Mutating a minibinder against a DUF2470 domain-containing protein

The starting design was a 65-residue minibinder that laid two helices against a DUF2470 domain-containing protein from Oscillatoriophycideae.

Target: MSNHASQGAPLNEKLLAKISAHLNEDHLDDLLACARVMGGLTWAEQATVVSLDTTGINLDVSGCEKRQSLRLEFPTHVEGVLSLRRTLENMITESRAQLSWQAKQD

Starting binder: SRRLRRLREIIATTRALIALLQAKPKGAAAAKWARFLVRALKENLEDLLEEAEEEEEEEEEEEQQ

The predicted pose of the binder on its target:
Amino acid sequence: MSNHASQGAPLNEKLLAKISAHLNEDHLDDLLACARVMGGLTWAEQATVVSLDTTGINLDVSGCEKRQSLRLEFPTHVEGVLSLRRTLENMITESRAQLSWQAKQD
Amino acid sequence: SRRLRRLREIIATTRALIALLQAKPKGAAAAKWARFLVRALKENLEDLLEEAEEEEEEEEEEEQQ
């Protein structure tokens, strides 16, 4: 049985669009980290959100004169604003940690 | 009605999340996230309240017919 209190307020298309815009305005370095680590696109220099839904993020990734679509799936279906925030924060934190670890191994 | 009951549940959940986000930001980055989310949720709440008011009026009109 899902815990609706831990999901937060329910998502809708308007909220998803606002969250997508916020990510593109204030979290570009975070999106790039996810594209490089989770997407494996080590050539990436920029990533922006094209769309956000309850199962993942669609990114537009560019760099090194390449451009590619990238789908990053959430580990679970996300139904609310709070769980979406937590999921995004976890993905960003993990990706940044992996980049820091990789820099040390070099 | 079932729709009005659902709207009232969403309204209550939205208010609770706004209160939670306003009460305890966990750092500068979290505070920025919280301010953005509070603004977005308040806009959504306004739409929900209008929708619920319209639904209440429709149910009252149907009962009087």

On the binder's first helix, I10 and L17 met the target's G8–P10 loop, with L17 also reaching V81 and L82. On the second, W33, F36, L37 and L41 covered a helical face running from target L15 to H27. Binder K32, E43 and D47 formed salt bridges with target D26, K18 and K14, respectively.

Every structure and outcome here was computed, and none was measured at the bench. Each round mutated the best design so far, called the template.

1. The variant with T to S at position 14, A to V at 40 and N to S at 44 showed far poorer predicted binding. It could not be placed reliably on the target. Binder N44 had hydrogen-bonded to target N12 and leaned on L15, while the other two positions made only glancing contact. No single mutation could be blamed.

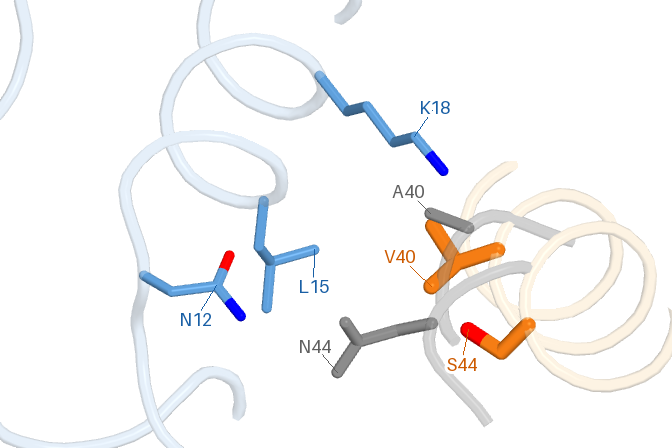
A to V at 40 and N to S at 44 near target N12, L15 and K18, with old side chains gray, new ones orange and target residues blue. Dashes in these pictures mark polar contacts in a single prediction; the text goes by what most predictions agree on, which may be fewer bonds.

2. Carrying W to F at position 33, the binder was predicted to be much weaker than the template, and its pose became uncertain. The tryptophan had spanned target I19, H22, L23 and H27, which a smaller ring perhaps could not do in this setting.

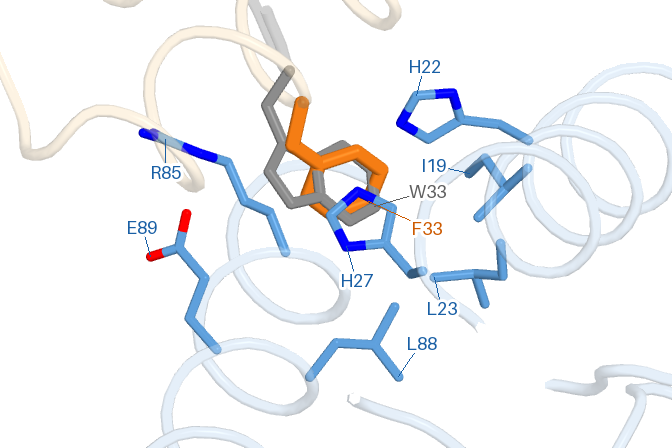
W to F at 33, with target I19, H22, L23 and H27.

3. Next came F to L at position 36 and E to D at 43, predicted to reduce binding sharply. Binder residue 36 moved from target K18, I19 and H22 to H22, L23 and H27. The shorter acid at 43 gave up its salt bridge with target K18 and hydrogen-bonded to H22. The second helix had apparently slid along the target.

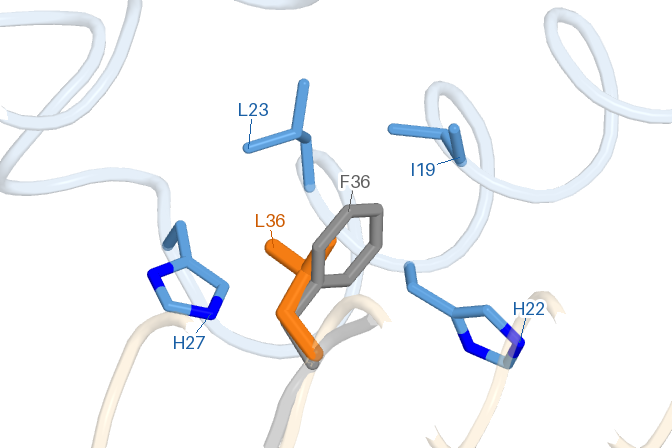
F to L at 36 near target I19, H22, L23 and H27, with the old binder superimposed on the new pose.

4. For I to R at position 10, L to V at 20 and L to N at 21, the computed verdict was strongly detrimental. No dependable pose emerged. The original side chains had rested on target P10 and grazed L82 and R85, so the first helix may have become too polar.

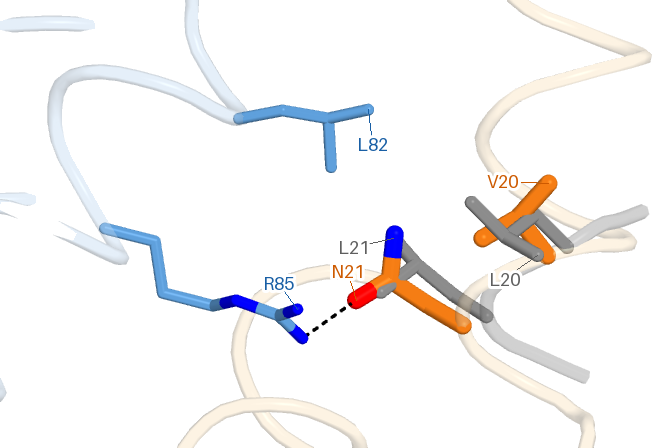
L to V at 20 and L to N at 21, with target L82 and R85.

5. Under W to E at position 33, predicted binding was severely impaired, again without a settled pose. A charged carboxylate was presumably a poor substitute for a ring against target I19 and L23.

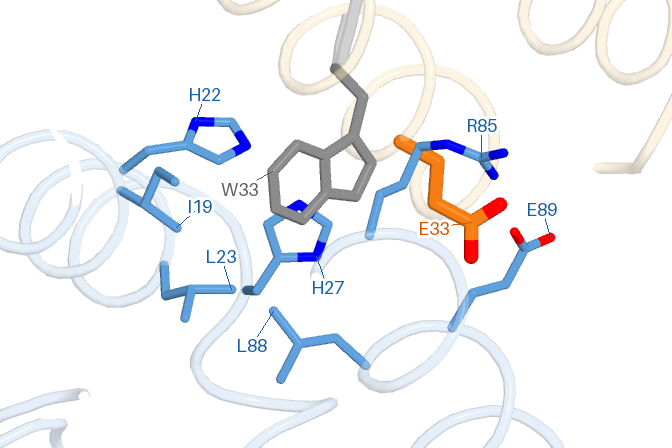
W to E at 33, with target I19, H22, L23 and H27.

6. Together, L to S at position 17 and W to F at 33 were predicted to make a better binder, and this became the template. The serine covered less surface than the leucine, but hydrogen-bonded to the backbone of target A9 and still touched L82. The phenylalanine kept target I19 and H22 while exchanging L23 and H27 for R85 and L88. Binder L21 and L37 also engaged target R85, although N44 lost its contacts.

Since F33 alone had failed in round 2, its effect depended on position 17. Perhaps the small serine let the binder settle toward the target's V81–L88 helix.

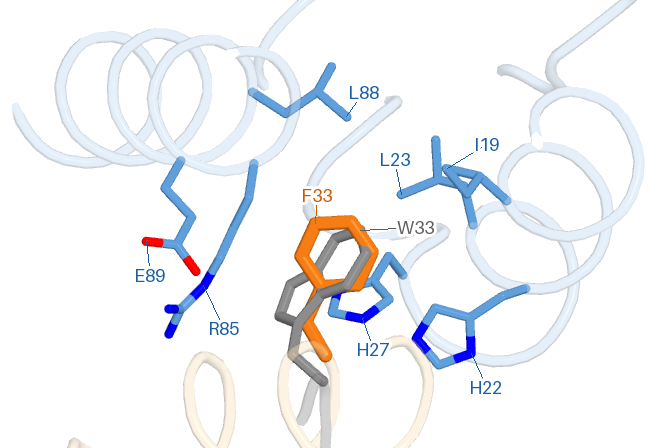
W to F at 33, with target I19, H22, R85 and L88.

7. The variant with A to L at position 40 showed better predicted binding and was carried forward. Alanine had only brushed target L15 and K18, whereas leucine nestled against both and I19, probably filling a hydrophobic gap. Valine had been tried here in round 1, but it is shorter, less suited to helices and came with other mutations.

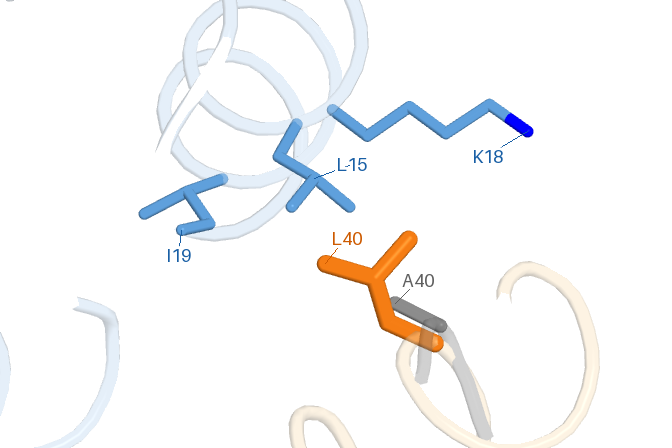
A to L at 40, with target L15, K18 and I19.

8. Carrying K to L at position 24, A to G at 30 and A to D at 34, the binder was predicted to be stronger, and it became the template. Where alanine had scarcely reached target R85, D34 lay against it and formed a salt bridge. Binder L24, in the loop, skimmed the same arginine, and G30 made no lasting contact. The charge pair was the likeliest explanation, though it was never tested alone.

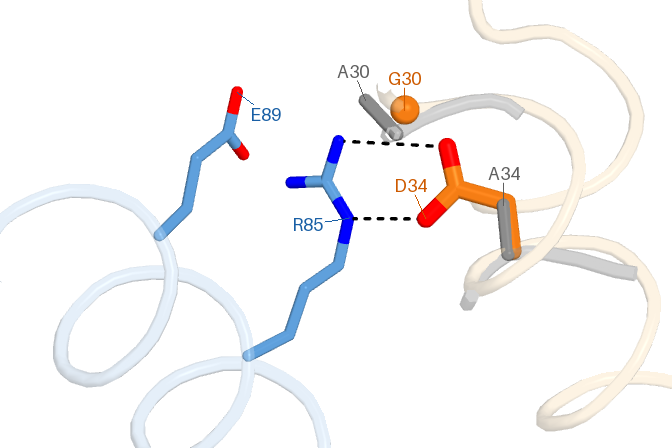
A to D at 34 and A to G at 30, with target R85 and E89.

9. Then came S to I at position 17 and F to W at 33, predicted to reduce binding greatly. Isoleucine touched target G8 and A9 but lost the hydrogen bond and L82. Tryptophan met target I19, L23 and L88, leaving H22 and R85, and binder D34 no longer rested on R85. The two larger side chains seemed to undo the fit reached in round 6.

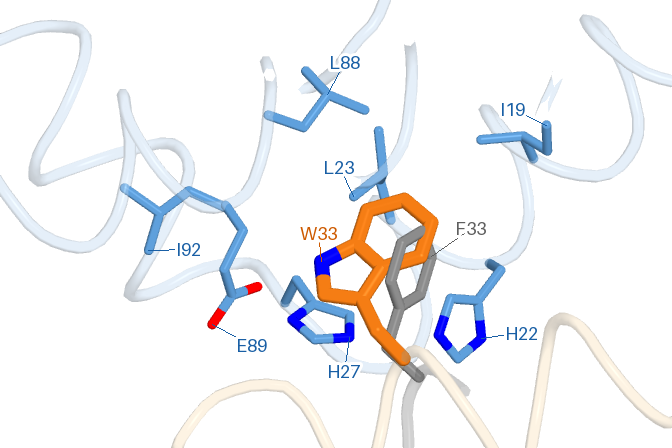
F to W at 33, with target I19, H22, L23 and L88.

10. For E to P at position 46, the computed verdict was inconsequential, and the template stayed. Neither residue engaged the target consistently. Proline tends to disrupt helices, and nearby binder N44 did lose target L15, but at no evident cost.

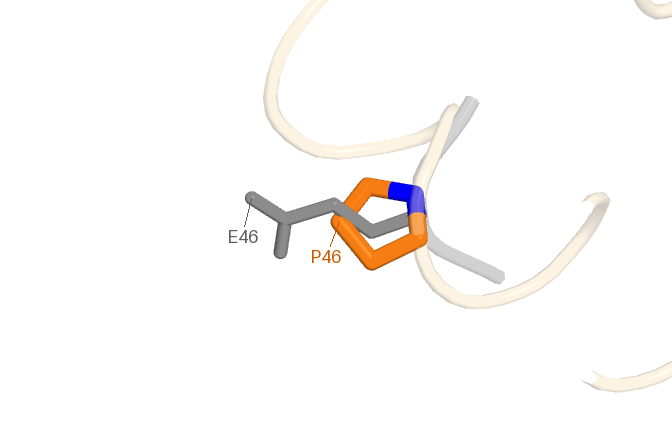
E to P at 46, with no target residue close enough to draw.

11. Under L to N at position 24 and F to K at 33, predicted binding was badly impaired. The asparagine gave up only a faint contact with target R85. The lysine abandoned target I19, H22 and R85 for H27, and binder D34 again stopped resting on R85. Replacing the ring with a positive charge near that arginine was the more plausible cause.

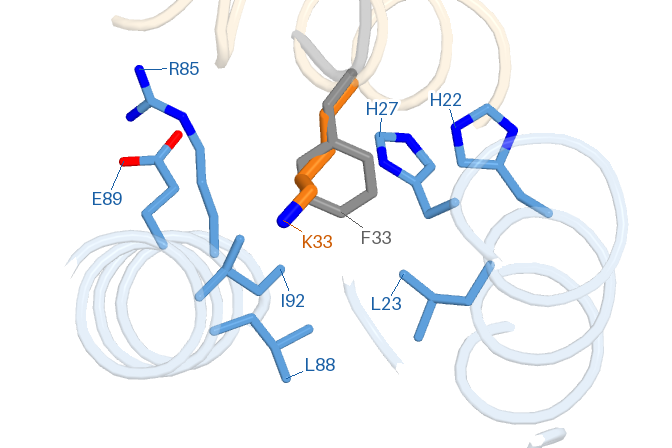
F to K at 33, with target H22, H27 and R85.

12. With K to L at position 26, binding was predicted to be about unchanged, so the mutation was not kept. This binder loop position had no stable contact with the target before or after.

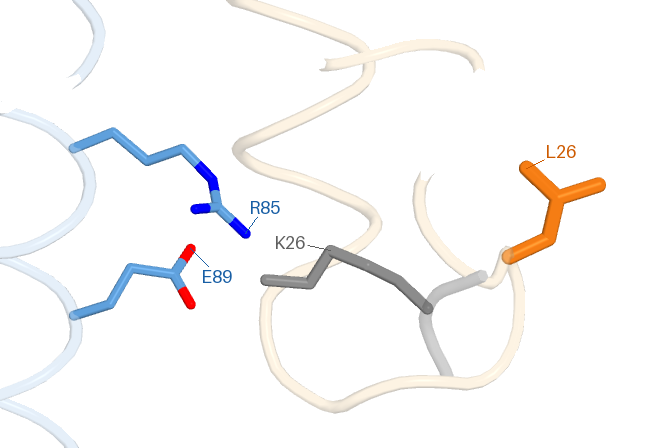
K to L at 26, with target R85 and E89.

13. The variant with F to Q at position 36 showed poorer predicted binding. Glutamine kept target H22 but lost I19, while binder L40 and N44 both left target L15. The ring had probably shielded I19 and steadied the helix in a way that a flexible amide could not.

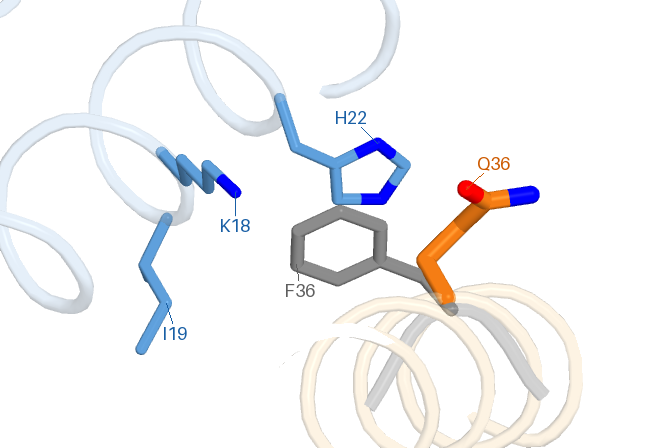
F to Q at 36, with target K18, I19 and H22.

14. Carrying F to Q at position 33, F to I at 36 and D to E at 47, the binder was predicted to be far weaker. Q33 hydrogen-bonded to target H22 and H27, and E47 formed salt bridges with both K14 and K18. However, binder residues 33, 36 and 37 all lost target I19. The added polar bonds apparently could not repay the lost hydrophobic contact.

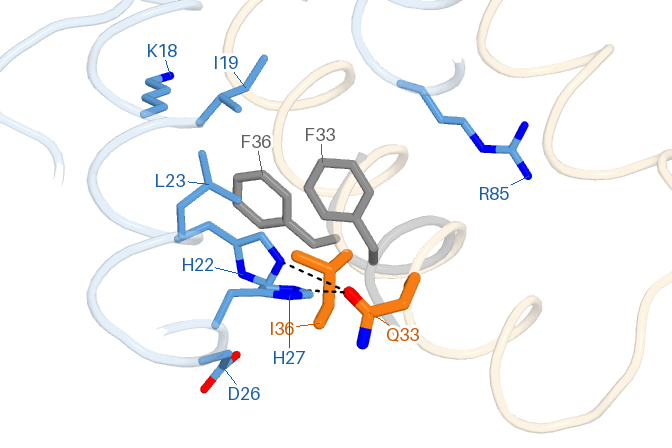
F to Q at 33 and F to I at 36, with target I19, H22 and H27.

15. Next were E to Y at position 9 and I to A at 10, predicted to do little to binding, and the template stayed. Alanine still touched target P10, and tyrosine joined it where glutamate had made no regular contact. The new ring may have offset the smaller neighbor.

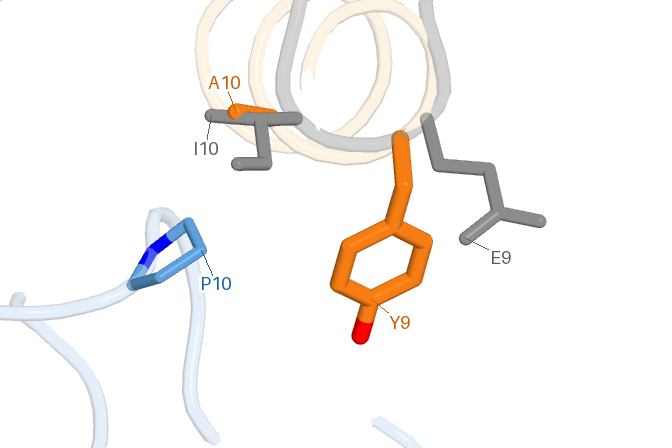
E to Y at 9 and I to A at 10, with target P10.

16. For K to M at position 32, the computed verdict was no real change, and it was not adopted. The lysine had lain against target D26 and methionine did not, suggesting that this edge contact contributed little.

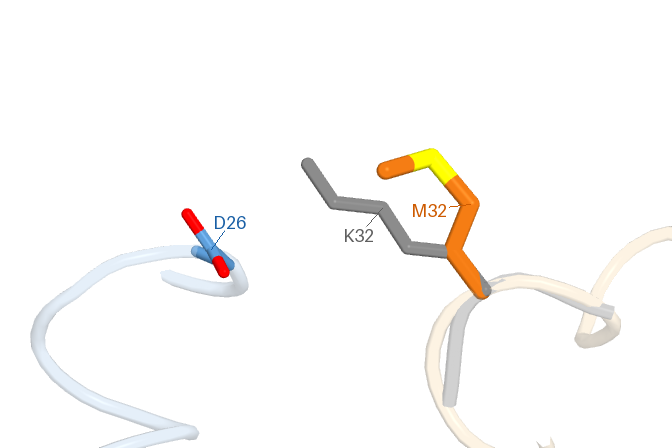
K to M at 32, with target D26.

The best design was that of round 8, carrying S17, L24, G30, F33, D34 and L40. It had a confidently modelled interface and far better predicted binding than the start.

Final binder: SRRLRRLREIIATTRASIALLQALPKGAAGAKFDRFLVRLLKENLEDLLEEAEEEEEEEEEEEQQ

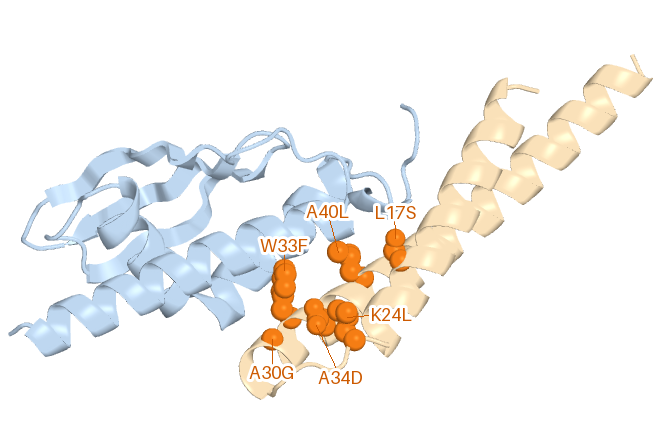
The final complex, with the target pale blue, the binder pale orange and side chains differing from the start as orange spheres.

For this target, the predictions favored a hydrophobic core around its L15, I19 and V81, supplied by binder F33, F36, L37, L40 and L41. They preferred aromatic rings at 33 and 36, and leucine over alanine at 40. Phenylalanine at 33 was favored in partnership with a small hydrogen-bonding serine at 17, which joined binder L20 and L21 on target L82. At the rim, the best design set D34 against target R85 and D47 against K14, while binder positions 26, 32 and 46 tolerated the changes tried.

The predictions argued against charged or polar side chains at 33, against giving up the ring at 36, and against restoring bulk at 17 and 33 together. Above all, they disfavored trading coverage of target I19 for extra polar bonds.